# Designing a Minibinder for Diheme Cytochrome c

The target is diheme cytochrome c from Gammaproteobacteria, and the binder is a 66-residue minibinder. Every structure and every ranking below is computed; nothing here has been measured in a laboratory.

Target sequence: MKKSLTFTTITVALLIYLPYLAADDDEQVTPVRNEQYKEECGSCHFAYQPSLLPSRSWQQLMTQLEDHFGENAELEANTQKILTDYLVSRSANSSRDKLATKMMRRLAKNKTPLRITEMPYLKHEHNKIPEKMVTKNAEVKSLSYCDKCHTQAQSGSYLEKDIRIPGYGRWEEKEGKEGKEGKEKDDD

Starting binder sequence: SALEEALREVRRRAPHFDQADRERAELQYRMLERDLAKAKSPAAREKVKEYFARKFRILLDYAVPP

Co-folded model of the target and the binder:
């Protein structure tokens, strides 16, 4: 009468759960689950997760939709209100996402970035990437196009291991040259 | 028209779209049909067409080139 399947099931569940506990959650955000937001704001480009910008930035963006970076993206007034409330309630200020805390780091209280790429943390994390991989890469064109390199961006994951730069493959930081290991080989 | 030209280009490039770009194109097409159905005058219909001509051009610029 012994149920070896029951024993195996318990073991498998534990093993699956352990890797998730070790995941680096400060490179992840709550994914977009609002279908109306994806429809209205994700039809031209990647629908950015709300926790990547402060609430004041979302409020200003949503009041300026007739001139949305040179394009008219106006919404019906009721729709605009609904989506503004959604974005504000899930913004970096209101989020428990650890990446949102990083996005807010060093952002002056009187600054209202209208682009995620203007957030100090984002500038810092992307300042070492050569132009040939971004602005001079026809498959990417802009750092604002997160999902062109971050292959899991639509699910809210920005893990370095999931980065694939079109034409260049994986992105790996040079940790050994700057790390605590003290093992320098070449020119430094 | 500008819309017809944009839609022709979307159709030409569609075999090279990844799933996300294809879903965006389909979404824009549904939104176009919805807004045209709501337009009550020739002038309103022209504004809808101009608006979507630009949205499809932005999508084409965003999508992976062939």
């Amino acid at each position: 009468m012994k149920k070896s399947l029951t024993f195996t099931t318990i073991t498998v569940a534990l093993l699956i759960y352990l890797p998730y506990l070790a995941a680096d959650d400060d490179e992840q955000v709550t994914p977009v689950r609002n279908e109306q937001y994806k429809e209205e704001c994700g039809s031209c480009h990647f629908a950015y997760q709300p926790s990547l910008l402060p609430s004041r930035s979302w409020q200003q963006l949503m009041t300026q939709l007739e001139d949305h970076f040179g394009e008219n993206a106006e919404l019906e007034a009721n729709t605009q209100k609904i989506l503004t409330d959604y974005l504000v309630s899930r913004s970096a200020n209101s989020s428990r996402d650890k990446l949102a805390t990083k996005m807010m780091r060093r952002l002056a209280k009187n600054k209202t970035p209208l682009r995620i790429t203007e957030m100090p943390y984002l500038k810092h994390e992307h300042n070492k990437i050569p132009e040939k991989m971004v602005t001079k890469n026809a498959e990417v064109k802009s750092l604002s196009y997160c999902d062109k390199c971050h292959t899991q961006a639509q699910s809210g994951s920005y893990l370095e291991k999931d980065i694939r730069i079109p034409g260049y493959g994986r992105w790996e930081e040079k940790e050994g040259k700057e790390g605590k290991e003290g093992k320098e080989k070449d020119d430094d | 028209s500008a819309l017809e030209e944009a839609l022709r280009e979307v159709r030409r490039r569609a075999p090279h779209f990844d799933q996300a770009d294809r879903e965006r194109a389909e979404l824009q097409y549904r939104m176009l049909e919805r807004d045209l159905a709501k337009a009550k005058s020739p002038a309103a219909r022209e504004k809808v067409k101009e608006y979507f001509a630009r949205k499809f051009r932005i999508l084409l610029d965003y999508a992976v080139p062939p």

## The site

C-type cytochromes hold heme at Cys-X-X-Cys-His motifs, and the target's C41 to H45 reads as one. The modelled site surrounds this stretch: a helix with the acids E39 and E40, a loop with H45 and F46, another loop from E71 to L75, and a helix with D147 and K148.

The starting binder meets it with two helices. From helix 2, R24 pairs with D147 and hydrogen-bonds to the backbone of H45, while Q28 hydrogen-bonds to the backbone of S43. From helix 3, K55 reaches S43, I58 lies against C44 and E71, and Y62 touches H45, Y145 and K148 and hydrogen-bonds to D147. This is the first template.

## 1. Y29→L + K55→R

Y29, on helix 2, has no lasting target contact; K55, on helix 3, hydrogen-bonds to S43 and rests on C44. What happens when they become leucine and arginine?

Result: The design ranks far higher in predicted binding and becomes the template. R55 keeps its S43 and C44 contacts and adds hydrogen bonds to the backbone of E39 and E40. Arginine's larger, charged head probably helps it reach this acidic stretch. L29 still touches nothing, so its share is unclear.

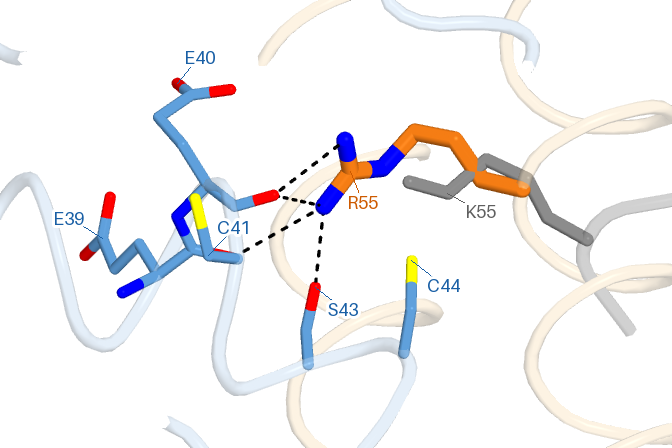
K55→R beside target residues E39, E40, C41, S43 and C44, with the old side chain gray, the new one orange and the target blue. Throughout, dashed lines are the polar contacts of just the one model drawn; the text follows the consensus of the predictions, so the two can differ.

## 2. D21→A + R55→Y

D21, on helix 2, forms a salt bridge with the target's K148, and R55 holds E39, E40, S43 and C44. Can alanine and tyrosine take over?

Result: This design ranks far lower, and the template stays. The model finds no trustworthy placement for it, so the new contacts cannot be read. Neither replacement carries a charge, which may cost the binder its pairing with K148 and its fit beside the acids. The two mutations are not separated.

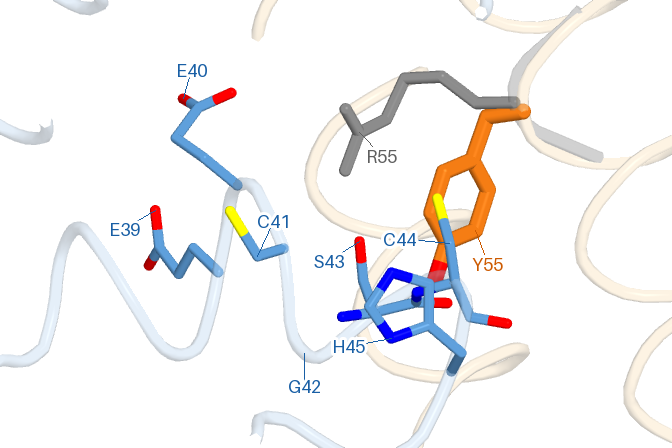
R55→Y, laid onto the earlier design's pose, near target residues E39, E40, C41, G42, S43, C44 and H45.

## 3. R24→Q + Q28→R + V64→R

On helix 2, R24 binds D147 and the backbone of G42 and H45, and Q28 binds the backbone of S43. V64, in the end loop, rests on E139. Do these swaps help?

Result: Far lower is where this design ranks, so the template is unchanged. Again no reliable pose emerges. Glutamine is neutral and cannot form R24's salt bridge with D147, a likely part of the loss, though three mutations share the blame.

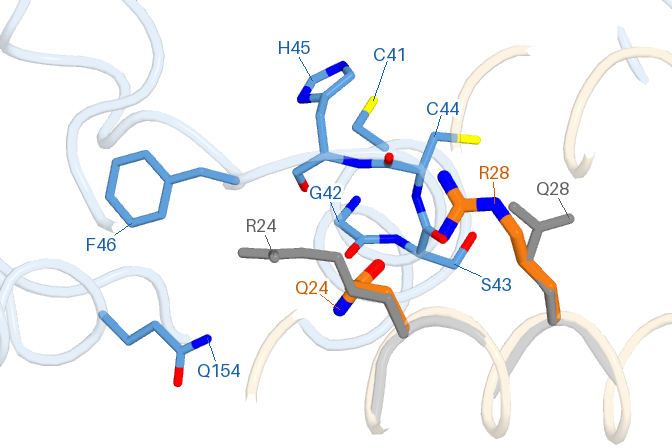
R24→Q and Q28→R, laid onto the earlier design's pose, near target residues C41, G42, S43, C44, H45, F46 and Q154.

## 4. D18→E + R34→D + Y51→F

D18, in the loop before helix 2, pairs with K148. R34, on helix 2, pairs with E39, and Y51, on helix 3, hydrogen-bonds to E40. Which way does the ranking move?

Result: It moves sharply down, and the template stays. The predicted placement is too uncertain to show new contacts. D34 would set a negative charge near E39's own, which probably repels. E18 keeps its charge, so the contacts give no clear case against it.

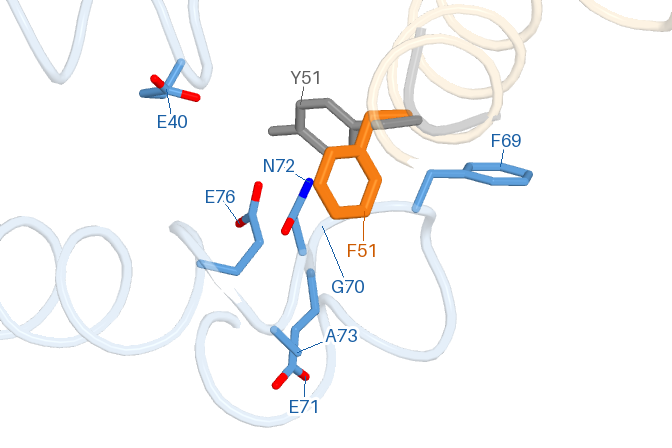
Y51→F, laid onto the earlier design's pose, near target residues E40, F69, G70, E71, N72, A73 and E76.

## 5. D18→W + R55→Y + Y62→W

D18 pairs with K148 and R55 with the E39 to C44 stretch. Y62, late in helix 3, touches H45, F46, Y145, D147 and K148. Do three aromatic residues serve better?

Result: The design ranks far lower, leaving the template as it was. No dependable pose is available. W18 has no charge to offer K148, which may contribute. Nothing here shows how tryptophan at 62 behaves by itself.

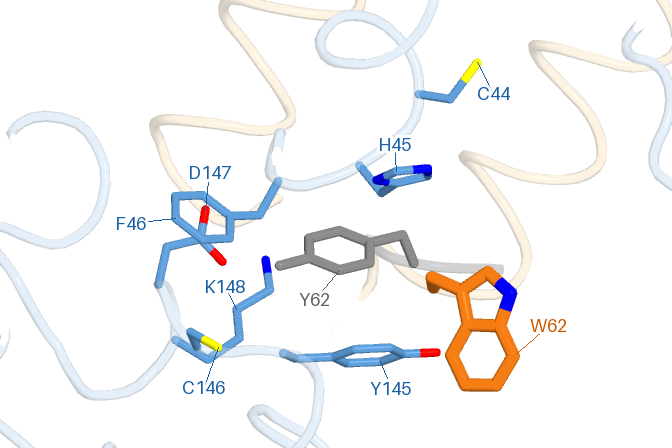
Y62→W, laid onto the earlier design's pose, near target residues C44, H45, F46, Y145, C146, D147 and K148.

## 6. D21→E + L59→Y + A63→P

D21 pairs with K148. On helix 3, L59 lies against C44 and A63 only grazes K148. What do these mutations do?

Result: They send the design far down the ranking, and the template holds. Its binding pose is not trustworthy. Tyrosine is much bulkier than leucine and may crowd the space by C44. That is only one candidate, since the mutations came together.

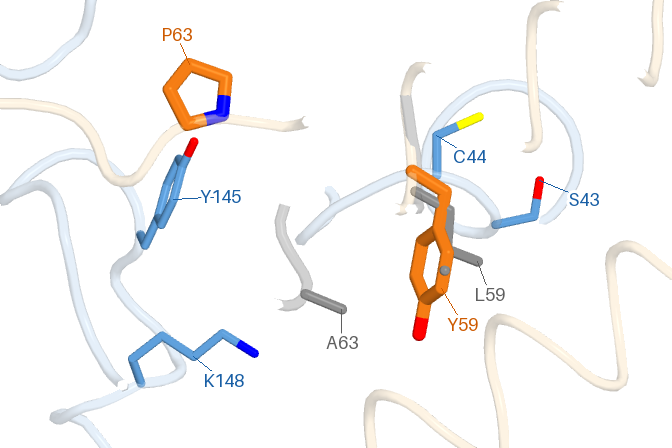
A63→P and L59→Y, laid onto the earlier design's pose, near target residues S43, C44, Y145 and K148.

## 7. D61→L + Y62→W

D61, on helix 3, scarcely meets Y145, while its neighbor Y62 has the broad contacts described above, including a hydrogen bond to D147. Is the pair worth changing?

Result: Yes, by the model's account: the design ranks higher and becomes the template. L61 now rests on E71, and I58 gains A73. W62 keeps H45, F46 and Y145 but gives up D147 and K148. Tryptophan's large aromatic surface may make up for the lost hydrogen bond, though L61 could equally be responsible.

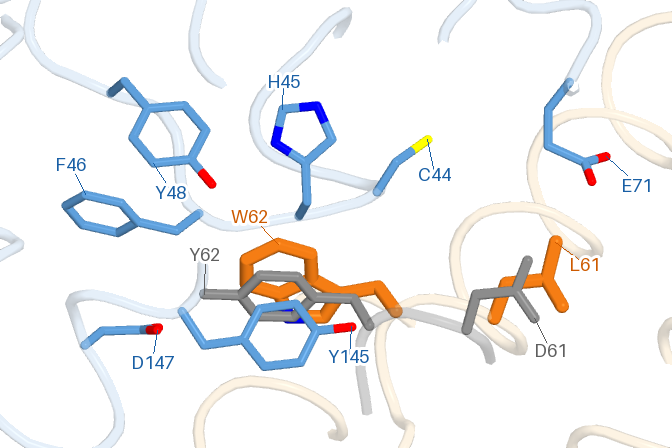
Y62→W and D61→L near target residues C44, H45, F46, Y48, E71, Y145 and D147.

## 8. R24→K + Q28→E + M31→L

All three sit on helix 2. R24 holds D147, S43 and H45, Q28 holds S43, and M31 lies against E39. Are these modest substitutions tolerated?

Result: Not in this combination, which ranks far lower; the template remains. The pose is too unsure to compare contacts. K24 keeps its positive charge, so charge loss cannot explain that position. E28 replaces a neutral side chain with a negative one, which may suit S43's surroundings less.

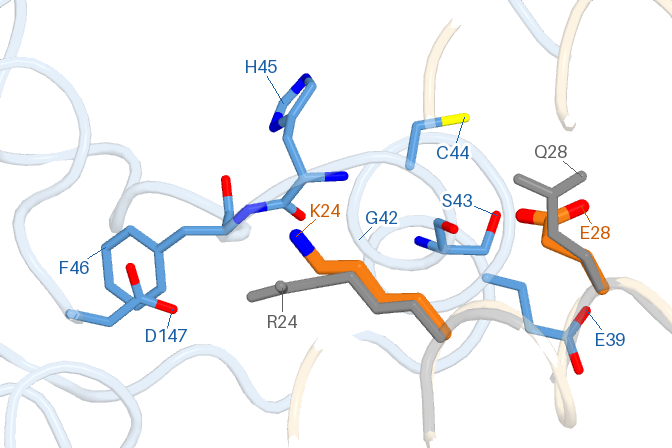
R24→K and Q28→E, laid onto the earlier design's pose, near target residues E39, G42, S43, C44, H45, F46 and D147.

## 9. I58→V + P66→K

I58, on helix 3, rests on C44, E71 and A73. P66, the last residue, touches nothing lasting. Does a slimmer side chain at 58 suffice?

Result: The design ranks lower, though not drastically, and the template stays. V58 keeps C44 and A73 but loses E71, plausibly because valine is smaller. Elsewhere, R54 loses its hydrogen bond to the backbone of N72, and W62 leaves F46. K66 still makes no lasting contact.

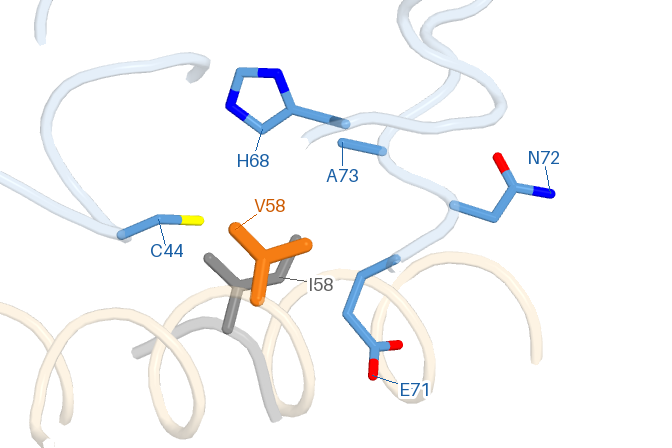
I58→V near target residues C44, H68, E71, N72 and A73.

## 10. R34→E + R55→K + R57→Y

Three arginines face acids: R34 pairs with E39, R55 with E40, and R57, on helix 3, with E71. R55 also binds S43 and the backbone of E39 and E40. Can they be replaced?

Result: This design ranks far lower, so the template is kept. No firm pose is predicted. E34 would face E39 with a like charge, a probable penalty. K55 remains positive, so its part in the drop is uncertain.

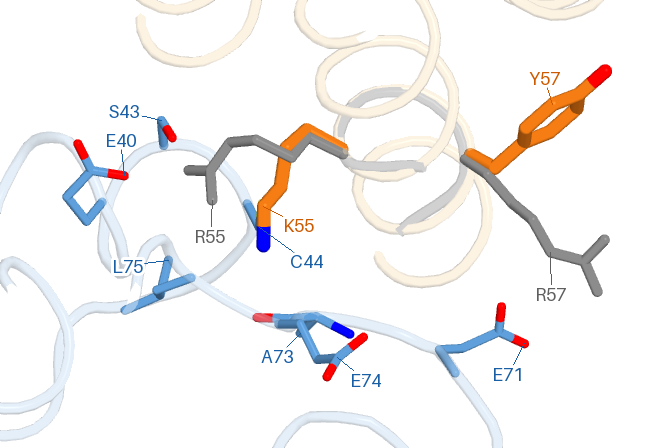
R55→K and R57→Y, laid onto the earlier design's pose, near target residues E40, S43, C44, E71, A73, E74 and L75.

## 11. L59→N + W62→I

L59 lightly meets S43 and C44, while W62 covers H45, F46 and Y145. What follows when one turns polar and the other loses its ring?

Result: The ranking falls far, and the template stands. This time the contacts are readable: I62 keeps only Y145, and N59 only brushes S43. R24 loses its hydrogen bond to the backbone of H45, and I58 loses A73. Isoleucine is smaller and not aromatic, which probably explains the reduced cover at 62.

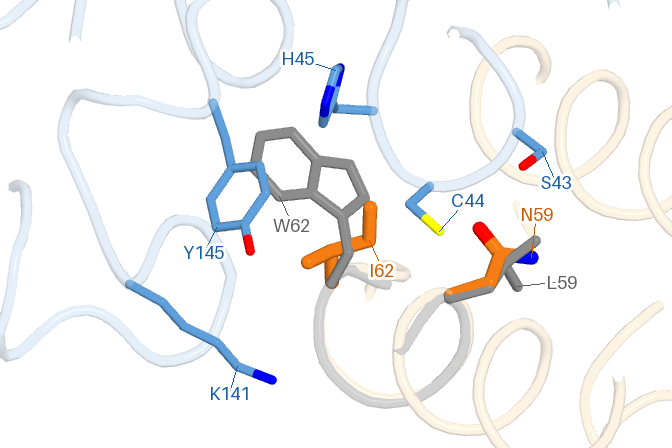
W62→I and L59→N, with the old binder laid onto the new pose, near target residues S43, C44, H45, K141 and Y145.

## 12. D18→Y + L59→K + L61→I

D18 pairs with K148, L59 lies near S43 and C44, and L61 rests on E71. Where does this trio land?

Result: Far below the template, which is retained. The model offers no settled pose. Y18 lacks the negative charge that pairs with K148, a likely cost. The contacts cannot say how much K59 or I61 adds.

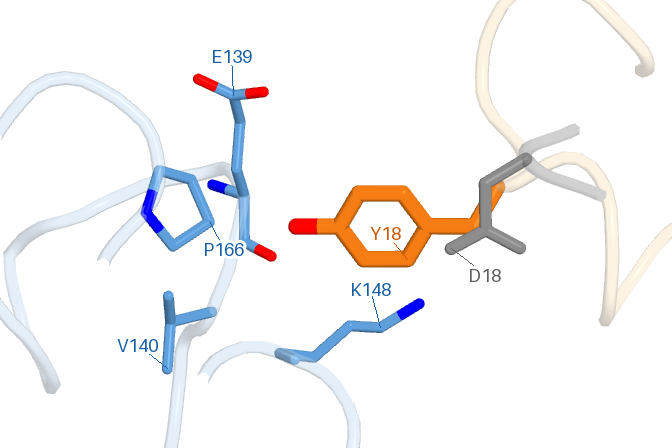
D18→Y, laid onto the earlier design's pose, near target residues E139, V140, K148 and P166.

## 13. R34→L + R54→K

R34 pairs with E39. R54, on helix 3, rests on N72 and hydrogen-bonds to the backbone of N72 and E74. Do leucine and lysine hold these places?

Result: The design ranks far lower, and the template is unchanged. Its placement cannot be trusted. L34 has no charge to pair with E39, which may matter; K54 keeps its charge, so the reason there, if any, is less plain.

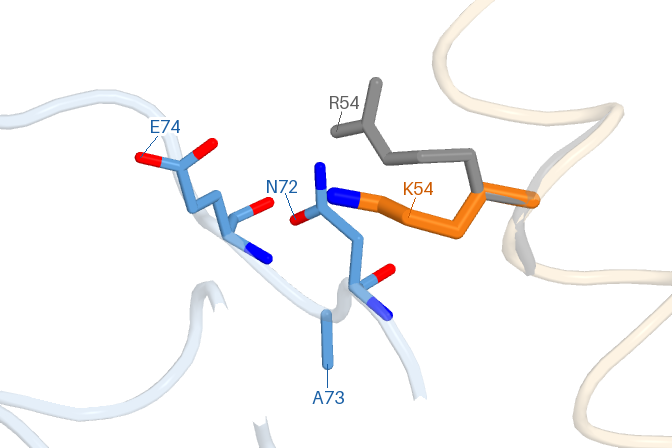
R54→K, laid onto the earlier design's pose, near target residues N72, A73 and E74.

## 14. D35→E + A37→G + V64→F

D35 and A37, near the end of helix 2, have no lasting target contact, and V64 just reaches K141. Can such outlying positions matter?

Result: The design ranks far higher and becomes the template. The contacts do not explain why: none of the three new residues holds the target steadily. L59 settles more firmly on C44, yet D21 loses its salt bridge with K148. Credit cannot be divided among the mutations.

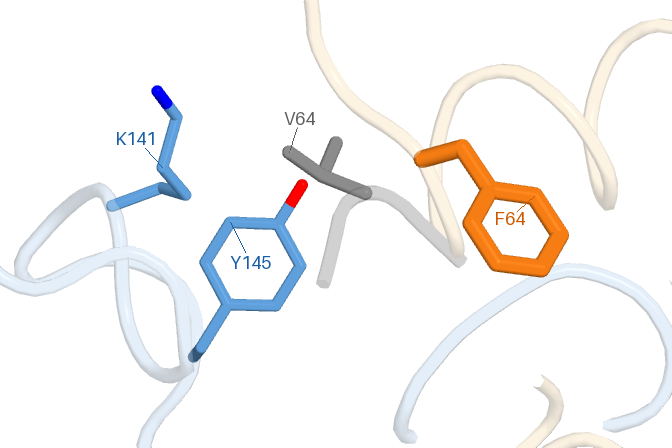
V64→F near target residues K141 and Y145.

## 15. R34→K + W62→L

R34 pairs with E39. W62 rests on H45, F46 and Y145, and its own backbone hydrogen-bonds to Y145. Are smaller relatives good enough?

Result: The design ranks lower, and the template stays. K34 finds no lasting partner. L62 keeps only H45, probably because it lacks tryptophan's broad ring. R24 gains C44, which evidently does not compensate.

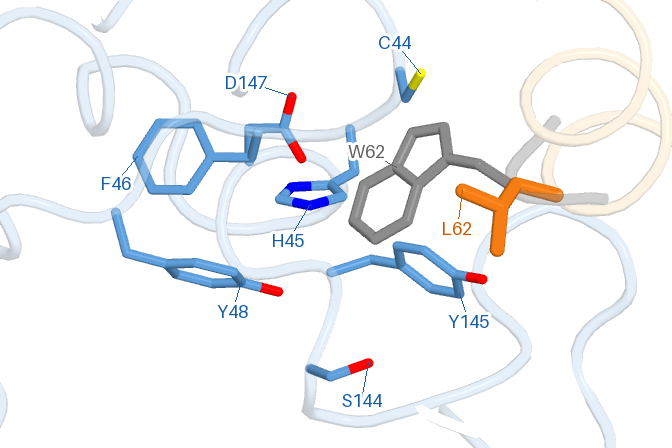
W62→L near target residues C44, H45, F46, Y48, S144, Y145 and D147.

## 16. D21→Q + R24→I

D21 now only skims K148, while R24 pairs with D147, rests on S43 and H45, and hydrogen-bonds to the backbone of G42 and H45. What if both charges go?

Result: The design ranks far lower, so the template is kept. No secure pose is found. Isoleucine can neither pair with D147 nor hydrogen-bond through its side chain, the likelier source of harm, though D21→Q came with it.

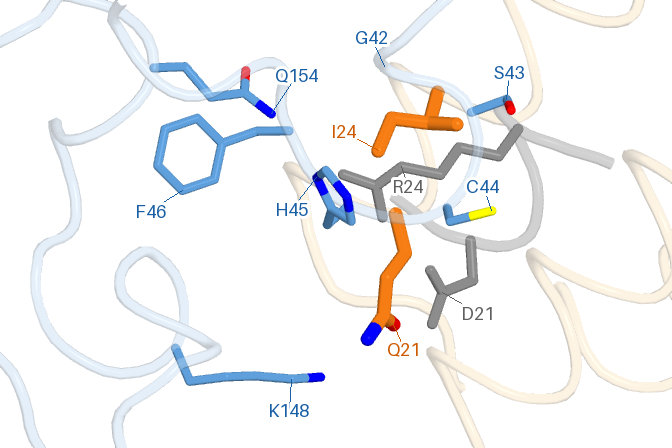
R24→I and D21→Q near target residues G42, S43, C44, H45, F46 and K148, with Q154.

## The best design

The overall best is the design from question 14. It carries Y29→L, K55→R, D61→L, Y62→W, D35→E, A37→G and V64→F, and ranks far higher than the start in predicted binding.

Final binder sequence: SALEEALREVRRRAPHFDQADRERAELQLRMLERELGKAKSPAAREKVKEYFARRFRILLLWAFPP

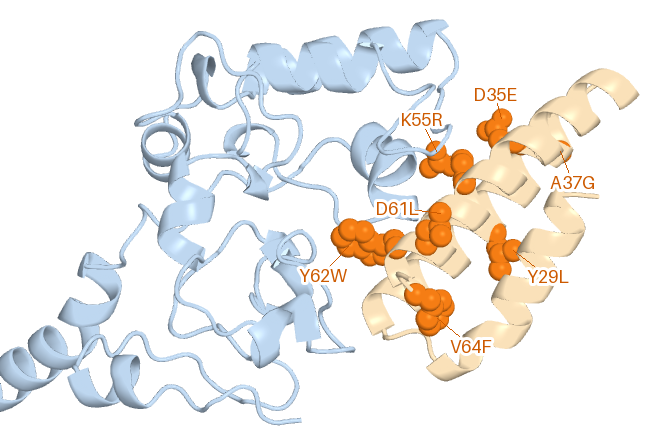
The whole final complex, with the target pale blue, the binder pale orange, and the side chains that differ from the start as orange spheres.

## What this target wants from a binder

The predictions favor arginines facing the target's acids and backbone: R24 at D147, G42 and H45; R34 at E39; R55 at E39, E40 and S43; R54 and R57 along the E71 to E74 loop. Lysine was in a falling design at 24, 34, 54 and 55, so positive charge alone may not be enough. Acidic or uncharged replacements at 34 fared no better.

Position 62 appears to want a broad aromatic residue against H45, F46 and Y145; isoleucine and leucine both lost contacts there. Position 58 favors isoleucine over the smaller valine, and 59 favors leucine over polar, charged or bulkier choices. Q28 looks best left neutral and polar, Y51 with its hydroxyl, and D18 acidic opposite K148. D21 is less certain, because the best design loses its salt bridge.

What to avoid, then, is removing charge opposite D147 or E39, placing acids beside E39, and shrinking the aromatic patch at 62. All these lessons keep some doubt, since every design changed at least two residues together. The rise in question 14 adds a caution: positions without lasting contacts can accompany a large predicted gain that the interface does not explain.